The target is a DUF5678 domain-containing protein from unclassified Caudoviricetes.

Target sequence: METIFKKERAYFEKKLPEFLKDHRNQIVAIEDEHVIGFFQSMDEALENLIYEMHKKPGTFIVQKVIPLEEELAVVTRVHF

Starting binder: SNMSPKEEALEVLEEMIKKAKKENKNKKLIKALEAMYEKVKKIKKKLSLRISFEVVNVADRFINAEDPDDPEYQAALEKLLEIQEEIVKQ

A model of the two together, with the target as the first chain:
Amino acid sequence: METIFKKERAYFEKKLPEFLKDHRNQIVAIEDEHVIGFFQSMDEALENLIYEMHKKPGTFIVQKVIPLEEELAVVTRVHF
Amino acid sequence: SNMSPKEEALEVLEEMIKKAKKENKNKKLIKALEAMYEKVKKIKKKLSLRISFEVVNVADRFINAEDPDDPEYQAALEKLLEIQEEIVKQ
Repeated sequence: METIFKKERAYFEKKLPEFLKDHRNQIVAIEDEHVIGFFQSMDEALENLIYEMHKKPGTFIVQKVIPLEEELAVVTRVHF
Repeated sequence: SNMSPKEEALEVLEEMIKKAKKENKNKKLIKALEAMYEKVKKIKKKLSLRISFEVVNVADRFINAEDPDDPEYQAALEKLLEIQEEIVKQ
């Protein structure tokens, strides 16, 4: 059994330069090796993925489209 | 009675943080886990679906950066995903 989300994370990293051109600061949802959609907020993403599309937790990732360095800075500053 | 999703998430995060410190994992990523633990701990009501996705994202980010094949970290992530499914059913 493969590591959870390994495939999706690798796909995100590969496509990130392309996503940054038109989707910076949006939320991308990825299942396997394809984009489910782009969303303006986490709330919009979850409404679509969980309640409208009925996607099961664990089958997709949701990720903000920002450079990796910016992501690390955001993560370390959360709630301080 | 049963542990709430909030209490279960806190237990998983605490175990991940303890293991990560013992193994001398990246300090910035451990701090991110700790920040998420504190955010969840301060919640007065139920753990929301939105915050549960933030928890999974921080945990997944840590695991994939530090030790993606470790079975204990993978079990922790599986538990967090089970907690999400419980929240969706509420």

Nothing here has been assayed; every structure and every effect on binding is a model's prediction.

## Variant 1

Q: Is changing the binder's F to I at position 53, Q to N at position 74 and E to Y at position 85 a predicted upgrade or downgrade?

A: A large downgrade, so the starting binder remains the incumbent, the best design so far. Binder F53 rests against target L46, I50, F60 and V62, whereas the smaller isoleucine keeps only L46. Shortening position 74 sacrifices a hydrogen bond to the target's I4 backbone. Either loss could contribute.

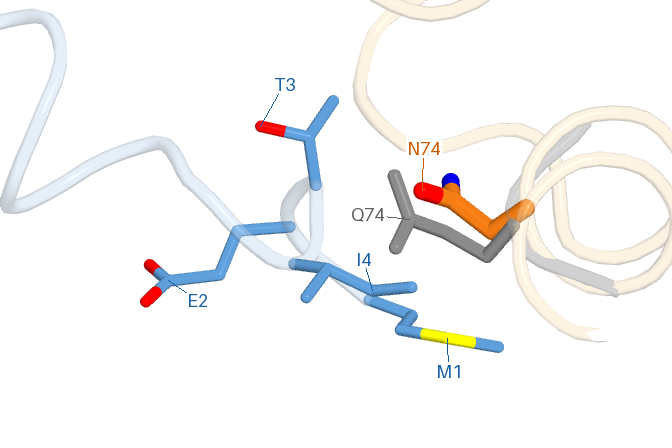
Q to N at position 74, with the old side chain gray, the new one orange and target M1, E2, T3 and I4 blue. Dashes in these pictures mark polar contacts in a single prediction; the text counts only contacts that most of the models share.

## Variant 2

Q: Up, down or flat: predicted binding after R to I at position 61?

A: Down. Isoleucine still touches target E71 but, being uncharged, cannot keep arginine's salt bridge to it. Binder N57 also loses its hydrogen bond to the target's V62 backbone. In this setting, nothing appears to compensate.

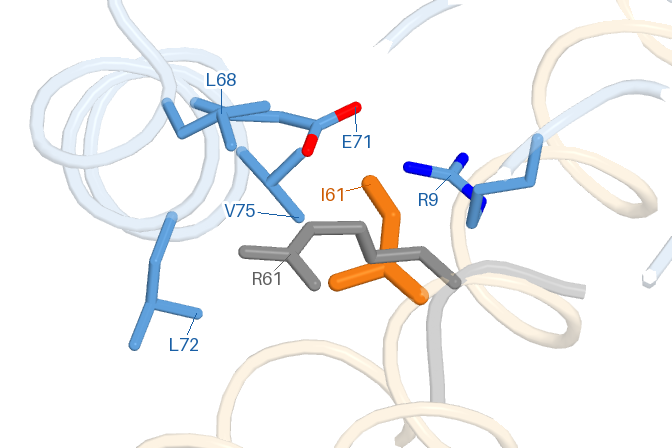
R to I at position 61, with target R9, L68 and E71.

## Variant 3

Q: Does E to K at position 78 give a stronger predicted binder?

A: No, a far weaker one. The glutamate lies against target I4. With the charge reversed, the binder cannot be placed reliably, so contacts offer no explanation.

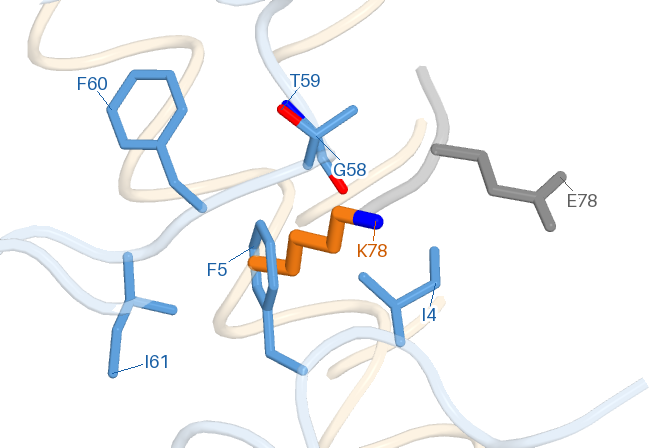
E to K at position 78, overlaid on the incumbent's pose, with target I4, F5 and G58.

## Variant 4

Q: Are K to N at position 39, R to H at position 50 and N to V at position 57 a predicted upgrade or downgrade?

A: A large downgrade, with no trustworthy bound arrangement. Binder K39 has no stable partner, but R50 pairs with target D43 and N57 hydrogen-bonds to the target's V62 backbone. Mostly neutral histidine and nonpolar valine are plausibly poor substitutes.

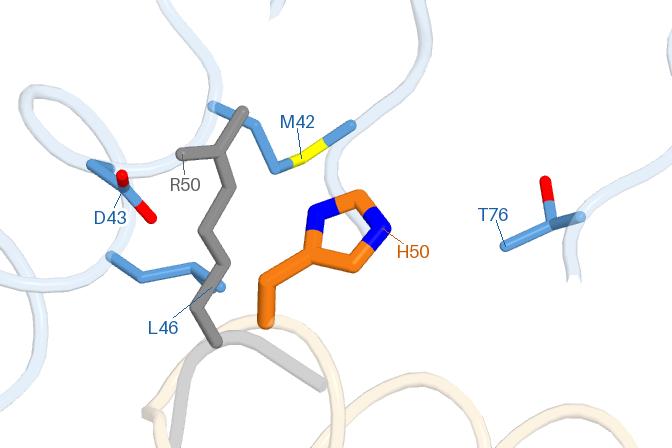
R to H at position 50, with target M42, D43 and L46.

## Variant 5

Q: Up, down or flat: modelled binding after A to K at position 65?

A: Flat. Alanine makes no lasting contact, and lysine only grazes target E13 despite their opposite charges. The incumbent stays.

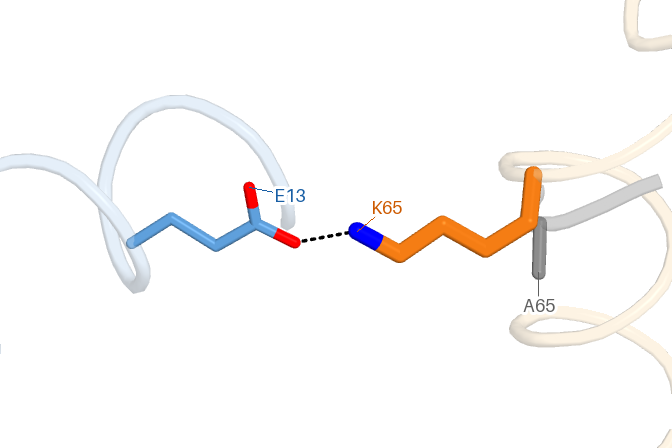
A to K at position 65, with target E13.

## Variant 6

Q: Is a binder with A to K at position 65 and V to I at position 88 predicted to be stronger?

A: Yes, stronger, and both replacements carry forward. On helix 4, binder I88 keeps valine's contact with target I50 and adds target P57, which binder L81 now meets too. Since the lysine alone changes little, isoleucine's extra carbon probably supplies the gain.

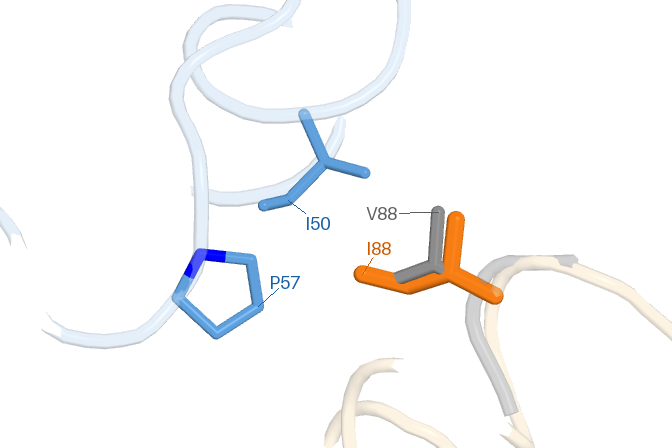
V to I at position 88, with target I50 and P57.

## Variant 7

Q: Are A to S at position 35, L to P at position 49 and E to D at position 85 a computed upgrade or downgrade?

A: A downgrade. Binder L49 leans on target I50 and Y51, while proline merely brushes target L46 and may disturb helix 3. That seems the likeliest cost, since the serine settles against target V78 and the aspartate retains target P57.

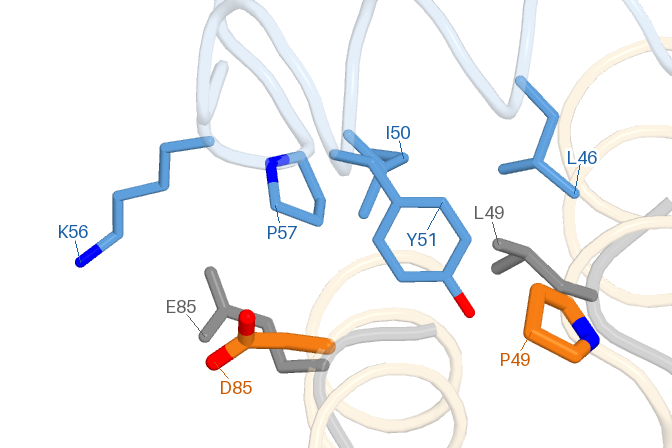
L to P at position 49 and E to D at position 85, with target I50, Y51 and P57.

## Variant 8

Q: Up, down or flat: expected binding after R to I at position 61, K to H at position 65 and E to L at position 85?

A: Down. The isoleucine reaches target V75 but forfeits the salt bridge to target E71, which the histidine only skims. The leucine simply inherits glutamate's contact with target P57, so the lost charge pairing apparently goes unrepaid.

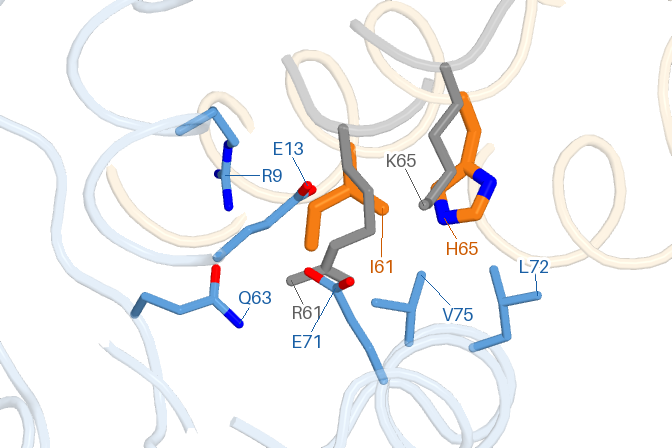
R to I at position 61 and K to H at position 65, with target E13, E71 and V75.

## Variant 9

Q: Do K to E at position 39, R to G at position 61 and E to Y at position 85 strengthen predicted binding?

A: No, they weaken it. The new glutamate meets target V78 and F80, and the tyrosine stays on target P57. Glycine, however, abandons target E71 and may loosen helix 3, perhaps outweighing the added packing.

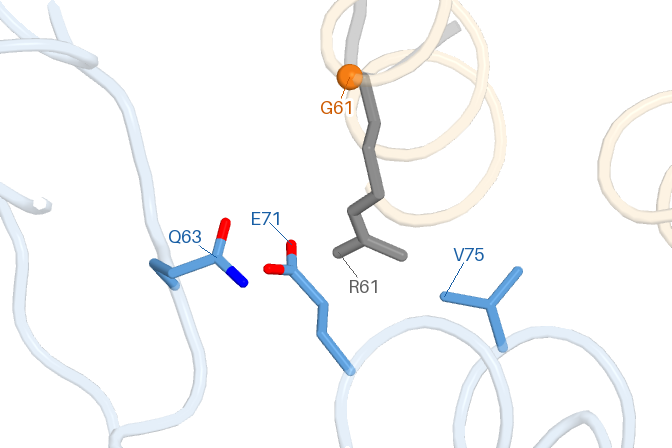
R to G at position 61, with target Q63, E71 and V75.

## Variant 10

Q: For predicted binding, is L to I at position 81 an upgrade or a downgrade?

A: An upgrade, and the new incumbent. Both side chains nestle among target I4, F5, P57 and G58, so these contacts do not explain the gain. Isoleucine's branching may fit better; elsewhere, binder V58 picks up target F80.

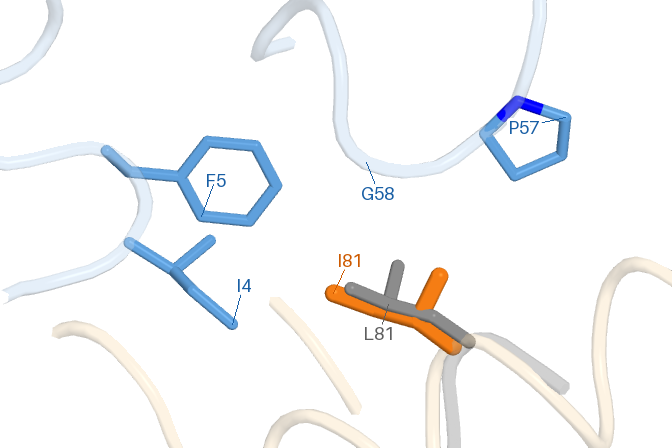
L to I at position 81, with target I4, F5, P57 and G58.

## Variant 11

Q: Up, down or flat: computed binding after I to Y at position 81?

A: Sharply down. Tyrosine hydrogen-bonds to the target's T3 backbone but leaves target I4 and P57. Binder Q74 and E78 also lose hold of target I4, suggesting that the ring is too bulky here.

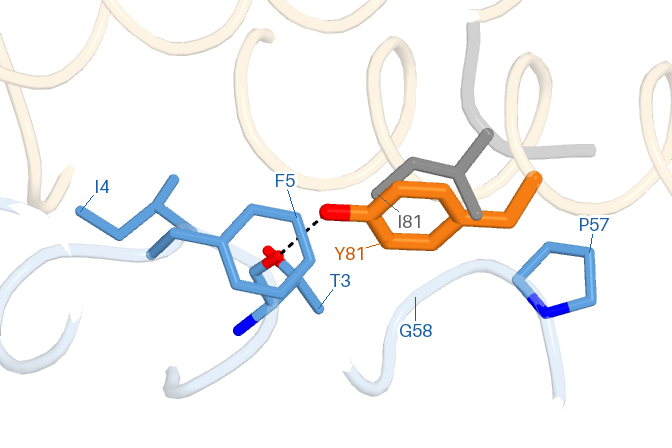
I to Y at position 81, with target T3, I4, F5 and P57.

## Variant 12

Q: Do K to Q at position 39 and L to F at position 49 give a stronger predicted binder?

A: No, a much weaker one, whose placement is uncertain. Binder K39 hardly engages the target, whereas L49 fits against target L46, I50 and Y51. Phenylalanine may crowd that patch, though its effect is not isolated.

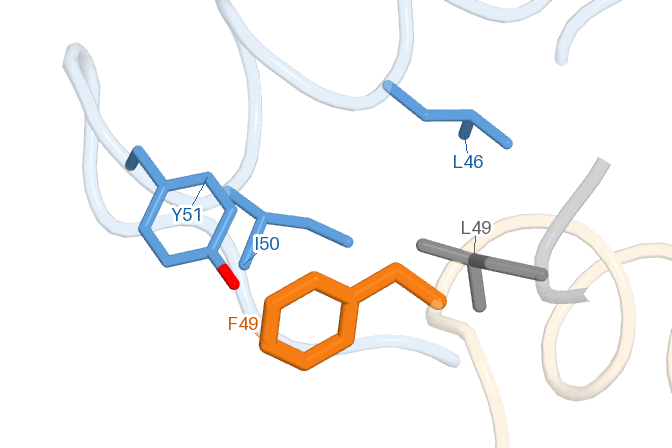
L to F at position 49, with target L46, I50 and Y51.

## Variant 13

Q: Is D to A at position 60 a predicted upgrade or downgrade?

A: Neither; a sideways move, and not retained. Alanine gives up a salt bridge to target R9 and most contact with target F5. Binder V56 now meets that ring, possibly compensating.

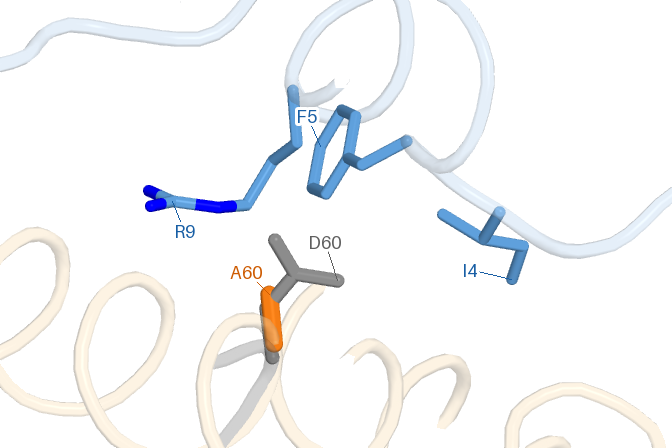
D to A at position 60, with target I4, F5 and R9.

## Variant 14

Q: Up, down or flat: predicted binding after K to T at position 39, F to Y at position 53 and P to H at position 68?

A: Flat, so the incumbent stands. Tyrosine preserves the aromatic packing against target L46, F60 and V62. The threonine finds no steady partner, and loop position 68 loses its backbone hydrogen bond to target T3, apparently at little net cost.

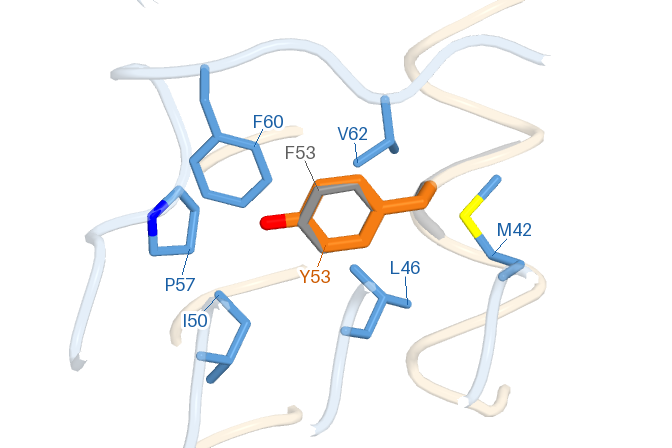
F to Y at position 53, with target L46, F60 and V62.

## Variant 15

Q: Do D to A at position 60, R to I at position 61 and D to E at position 69 strengthen modelled binding?

A: Yes, and all three carry forward. Salt bridges to target R9 and E71 disappear, as does position 69's hydrogen bond to target T3. However, binder R61 sits near the like-charged target R9, whereas isoleucine packs against target R9 and L68. Binder K28 also gains a salt bridge to target E69. Neither of the first two replacements helps alone in earlier backgrounds, so the benefit probably depends on context.

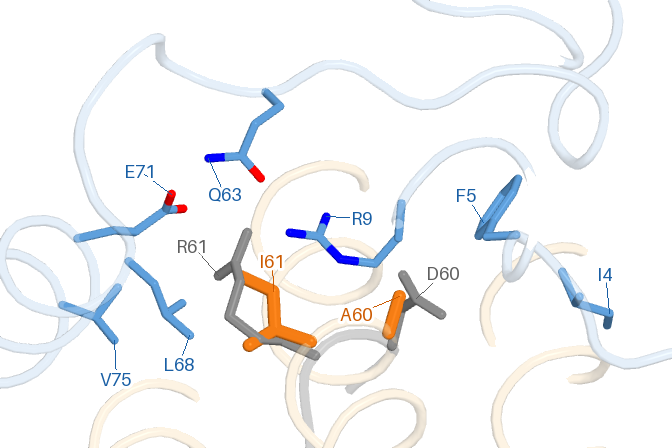
D to A at position 60 and R to I at position 61, with target F5, R9, L68 and E71.

## Variant 16

Q: Are N to D at position 57 and A to M at position 60 a predicted upgrade or downgrade?

A: Neither, and the incumbent stays. Position 57 switches its hydrogen bond from target E71 to target Q63, and methionine packs against target F5 and R9. Binder K28 loses its salt bridge, so gains and losses may cancel.

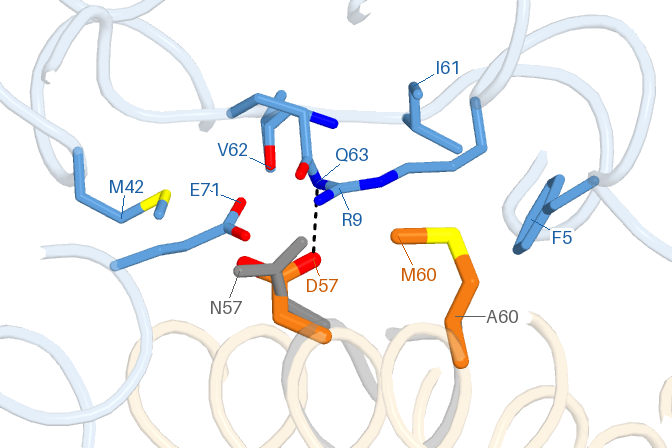
N to D at position 57 and A to M at position 60, with target F5, R9, Q63 and E71.

## What the predictions favor

Variant 15 is best overall, with far better predicted binding than the start: SNMSPKEEALEVLEEMIKKAKKENKNKKLIKALEAMYEKVKKIKKKLSLRISFEVVNVAAIFINKEDPEDPEYQAALEKLIEIQEEIIKQ

It carries A60, I61, K65, E69, I81 and I88.

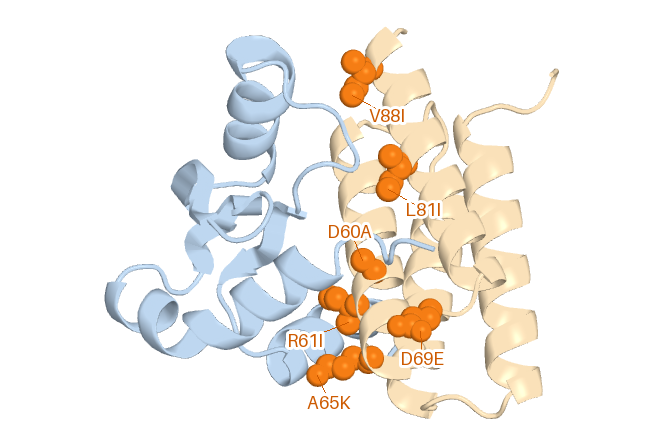
The final complex, with the target pale blue, the binder pale orange and side chains that differ from the start as orange spheres.

The predictions favor closely fitted nonpolar side chains on binder helices 3 and 4: leucine at 49 against target I50 and Y51, an aromatic ring at 53 against target L46, F60 and V62, and isoleucines at 81 and 88 around target P57. Around these, the best design keeps binder Q74 and E78 on target I4, and pairs binder K28, R50 and K65 with target E69, D43 and E13, respectively.

They disfavor lysine at binder position 78 and tyrosine at 81. Proline or phenylalanine at 49 and isoleucine at 53 are suspect, though seen only alongside other replacements. Position 60 is tolerant, while giving up arginine at 61 is favored only in the design that also carries A60, E69 and I81.